# A minibinder against a bacterial deazaflavin-dependent oxidoreductase

The target is a bacterial deazaflavin-dependent oxidoreductase of the nitroreductase family, or possibly one domain of it.

Target sequence: MPFPRLLARLNLHVTNRILGPLAAKLPGMGIVVHTGRRTHRQYRSPVMFFRRDNDFIFALTYGRESQWVQNVLAHGSCEFETQGHTLRLSNPRLFHDPRRTVVKPPHRLVLGLLNVSDFLELARSS

The site is largely hydrophobic, formed by helices near both ends of the chain with adjoining loops and strands. The binder has 94 residues and three helices.

Starting binder: DDFDDDDDSDDLYREYESLAGKFDRALGKAERKVKRMSGDKKKVAKEFVRIASQAKQALRDFLRDNGNPSKSDIRAAISNLGYFYYNLLDILAQ

Co-folded model of the target and the binder:
Amino acid sequence: MPFPRLLARLNLHVTNRILGPLAAKLPGMGIVVHTGRRTHRQYRSPVMFFRRDNDFIFALTYGRESQWVQNVLAHGSCEFETQGHTLRLSNPRLFHDPRRTVVKPPHRLVLGLLNVSDFLELARSS
Amino acid sequence: DDFDDDDDSDDLYREYESLAGKFDRALGKAERKVKRMSGDKKKVAKEFVRIASQAKQALRDFLRDNGNPSKSDIRAAISNLGYFYYNLLDILAQ
């Protein structure tokens, strides 16, 4: 894998490609399995998240207009693979938090450096 | 005022070095924590720590070797290092 060459382009999409194989296994990442609004096919997207009580909060590094966010909003649910588990999440709620109060330090600082201000909240289905 | 560009670049370099220091400390802590882990979690964390170390070195080399990196280049380096740093913090929180 030409890891140093990919990183030299300094692109978050490239960084996601490097981390993608690990995303379902890392504690702060996972894979959202979502259904295309038009195609009705399933897609898999690596994402960053954190927990708040029973809820899952997703930091929208590519913005609220990304296809996975829009697909989850339209369907009302998704599967989420993280740390060797597969969960069903529902009741998506999109919110804007420019001060990132939903995130505790030190992660808040990092999301500020990444210019993340939009978040998607999902609840675990009981 | 165009002449503020030099001051902004120095601020960006300072921001990068501050993040790099925090990253190095977190990386060291993560390396020690990985030794105490077991199973598949250990394998994943060990691989990530190795990748994160390589990524930081590549970012430093990129900034040093380009001679005169733009503000955009420095900001991109900060963002990429931050992305890896976020995941180091998650490993440490386990």

All structures and outcomes here are computed predictions, not assay results. Each variant is built on, and compared with, the best design so far, called the baseline.

## The binder's N-terminal loop and helix 1

D2I replaces binder Asp2, a loop residue with no lasting target contact. The change is predicted to leave the complex about as stable as before. Ile2 makes no contact either, so its hydrophobic side chain probably has nothing to bury against.

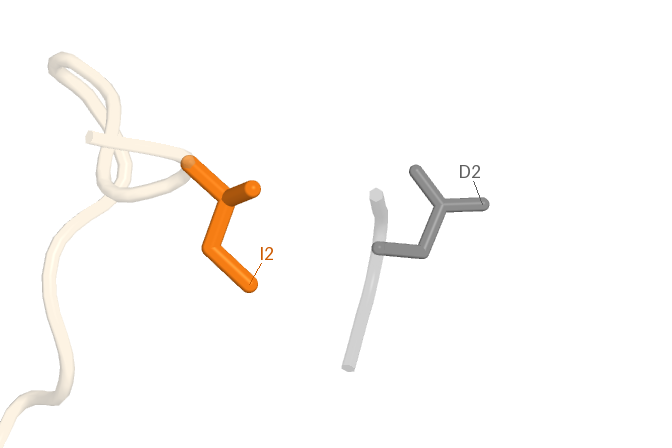
D2I, with the old binder laid onto the new pose and the old side chain gray, the new one orange; target residues, blue in close-ups, are too distant to appear. The close-ups each come from a single predicted structure, whose polar contacts are dashed; the discussion ignores those that don't recur across predictions.

The next change is K22Y, in helix 1, where binder Lys22 grazes target Leu109. The predicted outcome for binding is essentially no change. Tyr22 finds no steady partner, and the baseline stays.

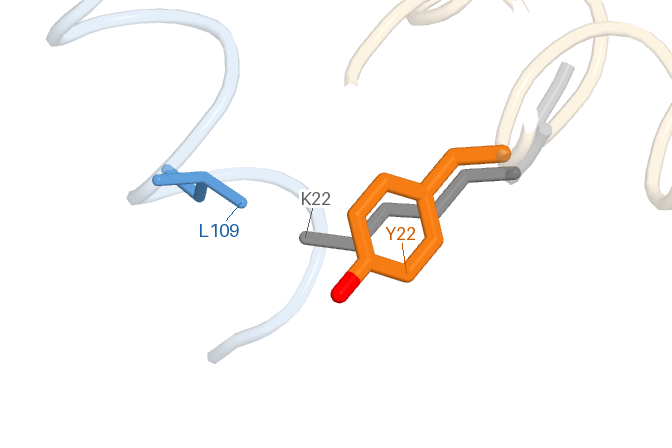
K22Y, with target Leu109.

## Helix 3 at target Pro27 and His107

L89I alters binder Leu89, which rests against target Pro106 and His107. The variant shows much poorer predicted binding, and no reliable pose emerges. Isoleucine branches closer to the backbone, which may spoil the fit or strain the helix, though without a pose this is conjecture.

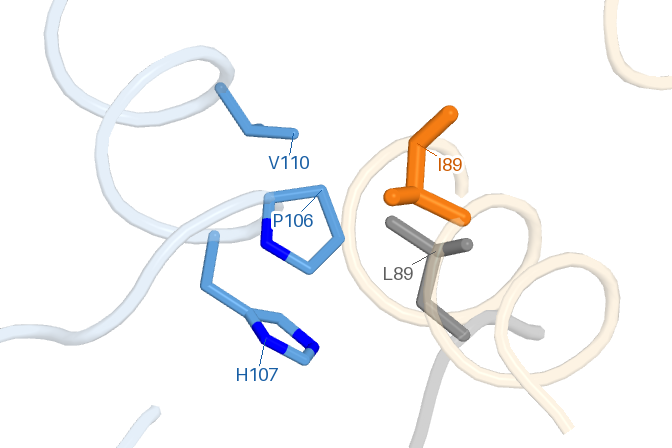
L89I, with target Pro106, His107 and Val110.

D90Y replaces binder Asp90, which lies against target Pro27 and Gly28 and hydrogen-bonds to the Gly28 backbone and to His107. The change is predicted to destabilize the complex. Again the pose is uncertain; the ring may be too bulky for this spot.

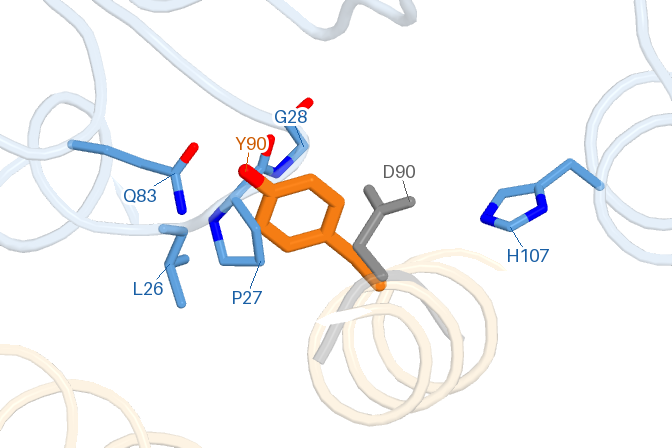
D90Y laid onto the earlier design's pose, with target Leu26, Pro27, Gly28, Gln83 and His107.

Y86W changes binder Tyr86, which sits among target Met48, His107, Val110 and Leu111. The predicted outcome is an improvement in binding. Trp86 keeps those partners, reaches target Phe50 and hydrogen-bonds to the Gly28 backbone. The indole likely fills the hydrophobic pocket more completely while supplying a well-placed NH donor. This variant becomes the baseline.

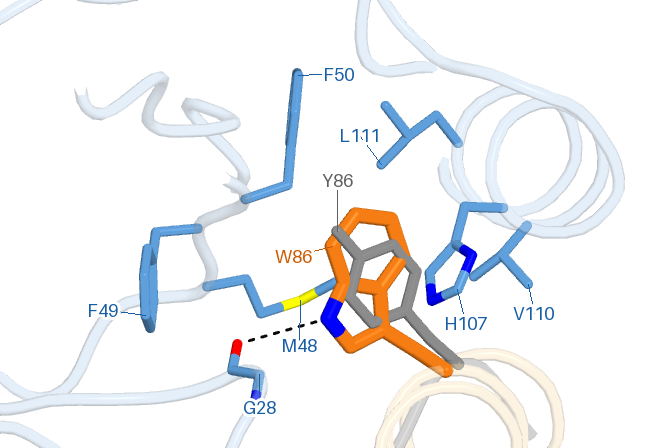
Y86W, with target Gly28, Met48, Phe49, Phe50, His107, Val110 and Leu111.

I91L alters binder Ile91, in light contact with target Pro27. The variant shows far poorer predicted binding. Leu91 touches Pro27 just as lightly, while binder Val44 loses target Leu26 and binder Asn80 loses its hydrogen bond to the target Leu10 backbone. The binder may sit differently, but the contacts do not explain so large a decline.

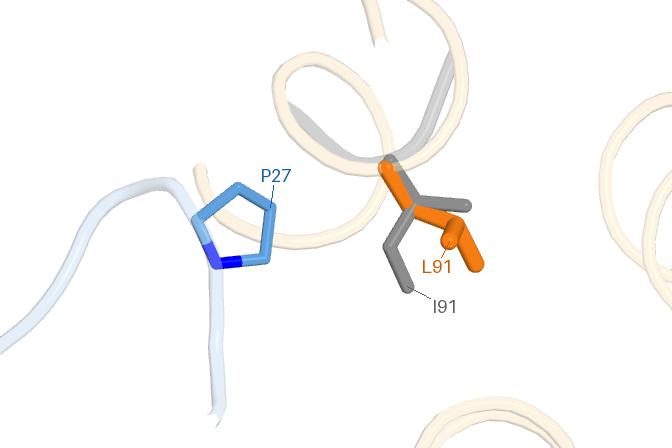
I91L, with target Pro27.

## Helix 2 at the target's N-terminus

A58S replaces binder Ala58, which has no steady target contact in this baseline. Modelled stability of the complex stays about the same. Ser58 meets target Leu7 and binder Ala76 gains Leu10, but binder Phe62 loses Ala8 and the Asn80 bond to Leu10 disappears. These shifts may cancel, and Ala58 stays.

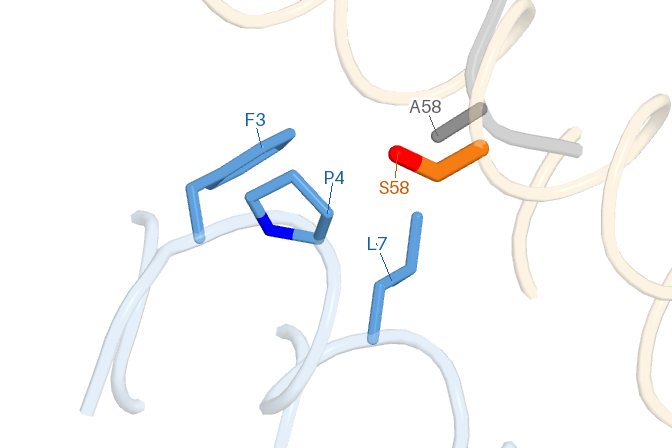
A58S, with target Phe3, Pro4 and Leu7.

## Along the binding face of helix 3

The next change is D90N. Binder Asp90 contacts target Pro27, Gly28 and His107, with hydrogen bonds to the Gly28 backbone and His107. The predicted outcome is a large improvement in binding. Asn90 keeps the His107 bond and now bonds to the Pro27 backbone. A neutral amide probably costs less to bury than a carboxylate and, unlike it, can donate to a backbone carbonyl. Asn90 enters the baseline.

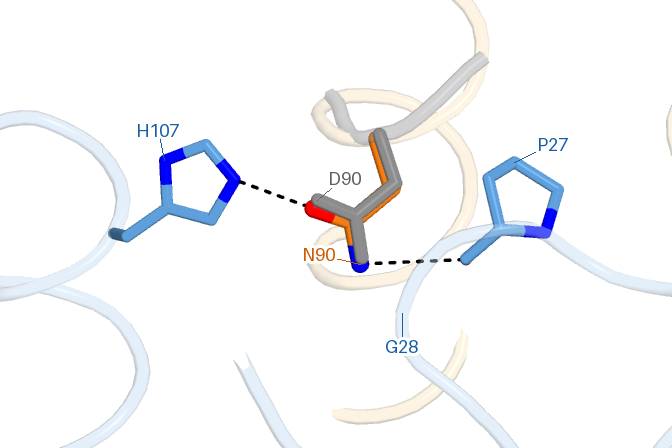
D90N, with target Pro27, Gly28 and His107.

Y83W replaces binder Tyr83, which touches target Leu12, Thr15, Met29 and Met48 and hydrogen-bonds to Asn16. The variant shows roughly unchanged predicted binding. Trp83 gives up target Leu12 and Asn16 but reaches Leu19, Thr61 and Leu114. Extra packing may merely offset the lost bond, and the baseline stands.

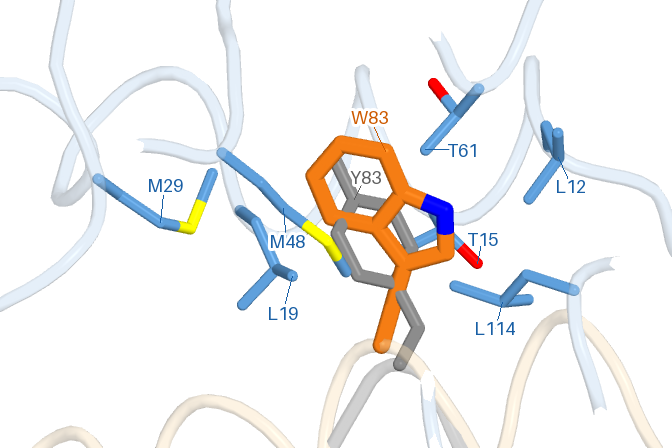
Y83W, with target Leu12, Thr15, Leu19, Met29, Met48, Thr61 and Leu114.

## Helix 2 near target Arg5

D65E lengthens binder Asp65, which brushes target Arg5. The complex is predicted to be about equally stable. Glu65 forms no lasting contact, so the longer acid apparently gains no salt bridge. The change is dropped.

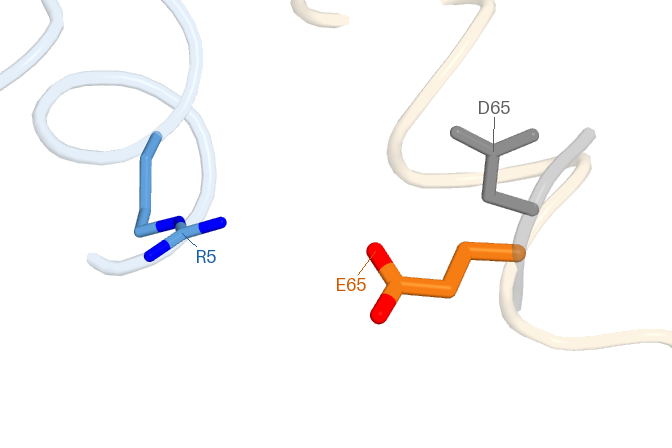
D65E, with target Arg5.

## Helix 3 beside the target's Pro27 loop

N90Q changes binder Asn90, which lies against target Pro27 and Gly28 and bonds to the Pro27 backbone and His107. The predicted outcome for binding is little change. Gln90 keeps the packing and the His107 bond but not the backbone bond, which therefore seems dispensable. Asn90 stays in the baseline.

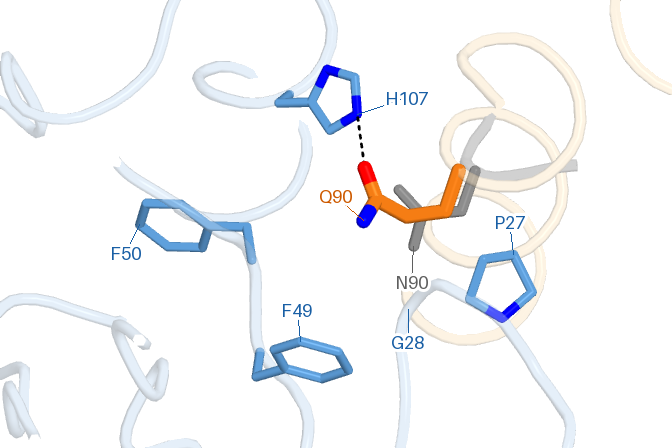
N90Q, with target Pro27, Gly28, Phe49, Phe50 and His107.

N90S shortens the same asparagine, with its bonds to target Pro27 and His107. The variant shows better predicted binding and becomes the baseline. Ser90 retains Pro27 contact and the His107 bond, and binder Tyr83 regains target Leu19. Taken together, the variants here suggest that a neutral, compact partner for His107 fits best, perhaps because it lets the helix settle without crowding the loop.

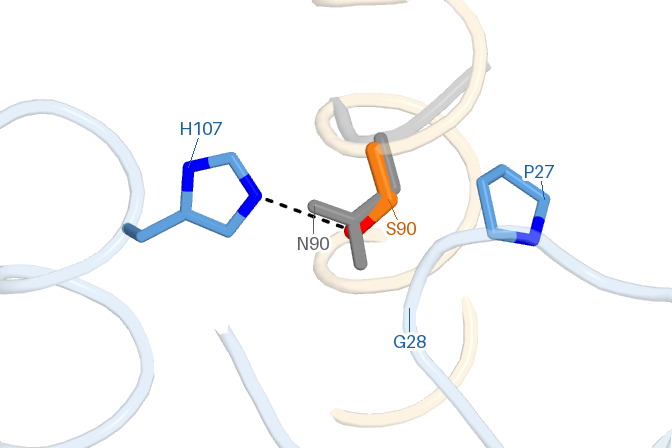
N90S, with target Pro27, Gly28 and His107.

## The ends of helix 2

D40E alters binder Asp40, which has no steady target partner. Predicted stability of the complex hardly moves. Glu40 only skims target Lys25, probably too loosely for the opposite charges to matter, and is not kept.

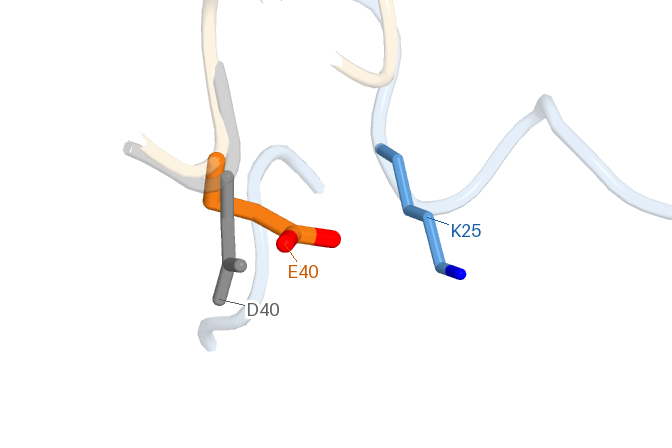
D40E, with target Lys25.

D65E is tried on the current baseline, where binder Asp65 makes no lasting target contact. The predicted outcome is again essentially no change. Glu65 also stays out of contact, and the baseline holds.

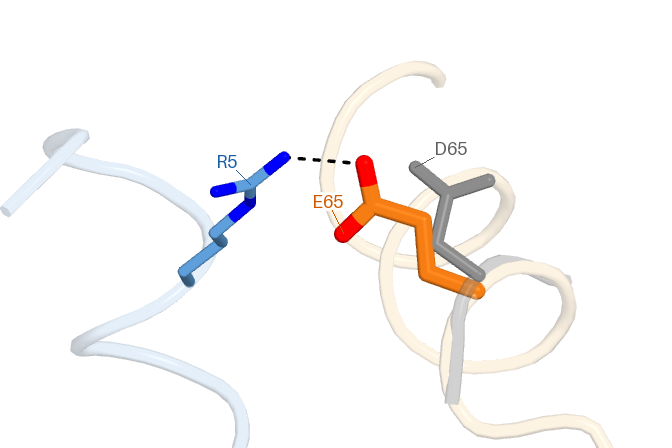
D65E on the Ser90 baseline, with target Arg5.

## Helix 3 between target Thr15 and Leu114

G82A+Y83V changes neighboring binder residues. Gly82 grazes target Val110, while Tyr83 touches Leu12, Thr15, Leu19, Met29 and Met48 and bonds to Asn16. The variant shows better predicted binding and becomes the baseline. Ala82 nestles against target Leu113 and Leu114, and Val83 against Thr15 and Leu114. Alanine may stabilize the helix and fill a gap, and valine may allow a closer approach, but neither is tested alone, so the gain belongs to the pair.

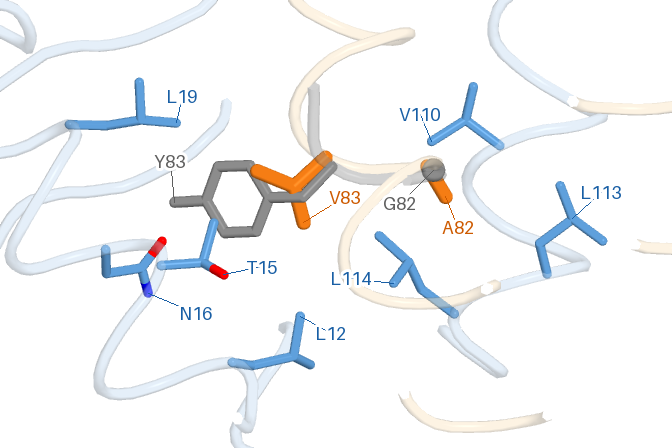
G82A+Y83V, with target Leu12, Thr15, Asn16, Leu19, Val110, Leu113 and Leu114.

## Helix 2 and the binder's outer surface

V44T replaces binder Val44, which lies against target Lys25 and Leu26. The complex is predicted to remain about as stable. Thr44 keeps both contacts, likely because it closely matches valine in shape. Val44 is retained.

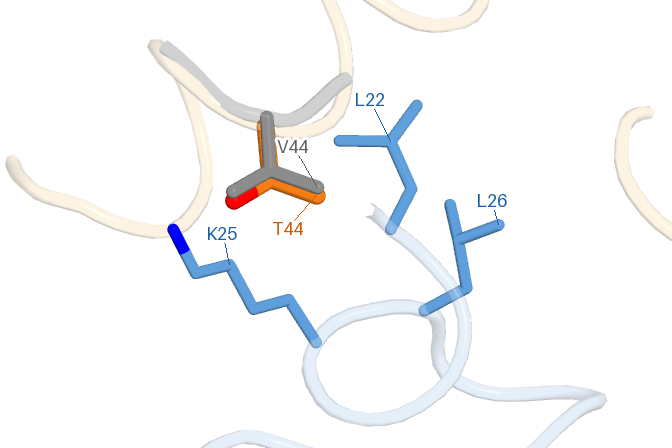
V44T, with target Leu22, Lys25 and Leu26.

Next comes D1N+K29R, at binder Asp1 in the N-terminal loop and Lys29 in helix 1, neither in steady contact with the target. The predicted outcome for binding is no real change. Asn1 and Arg29 also stay clear of the target, which probably explains the result, and neither is kept.

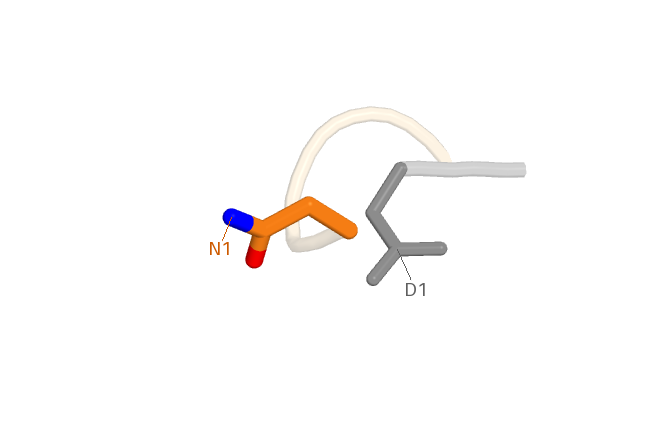
D1N, with no target residue near enough to be drawn.

I51L alters binder Ile51, which leans on target Phe3. The variant shows about the same predicted binding. Leu51 touches target Phe3 and Leu22 only lightly, while binder Asn80 gains Leu7. The looser local fit seems to be tolerated, and the baseline stays.

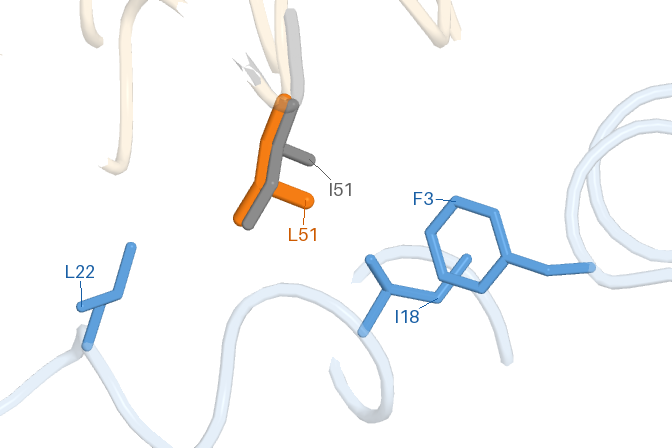
I51L, with target Phe3, Ile18 and Leu22.

## The whole interface

The best design carries G82A+Y83V+Y86W+D90S relative to the start. It is predicted to bind far better than the starting binder, with a confidently modelled interface.

Final binder: DDFDDDDDSDDLYREYESLAGKFDRALGKAERKVKRMSGDKKKVAKEFVRIASQAKQALRDFLRDNGNPSKSDIRAAISNLAVFYWNLLSILAQ

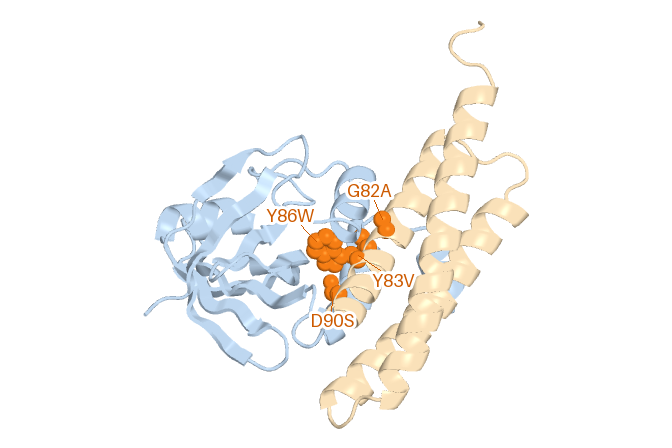
The final complex, with the target pale blue, the binder pale orange and side chains that differ from the start as orange spheres.

## What the target wants from a binder

The predictions favor an interface carried by binder helix 3. Position 86 suits tryptophan, which fills the pocket of target Met48, Phe50, His107, Val110 and Leu111 and bonds to the Gly28 backbone. Position 90 suits a neutral polar partner for target His107, with serine ahead of asparagine and glutamine. Alanine at 82 with valine at 83 is favored beside target Thr15, Leu113 and Leu114. Leu89 and Ile91 are best kept, against target Pro106 and Pro27 respectively.

Supporting contacts, untested by any change, include binder Phe48 and Phe84 on target Leu19 and the hydrogen bonds from binder Asn80 to target Thr15 and the Leu10 backbone. The changes tried in helices 1 and 2 and the N-terminal loop offer no predicted gain.

The predictions argue against aspartate or a bulky ring at 90, and against swapping leucine and isoleucine at 89 or 91, however conservative that looks.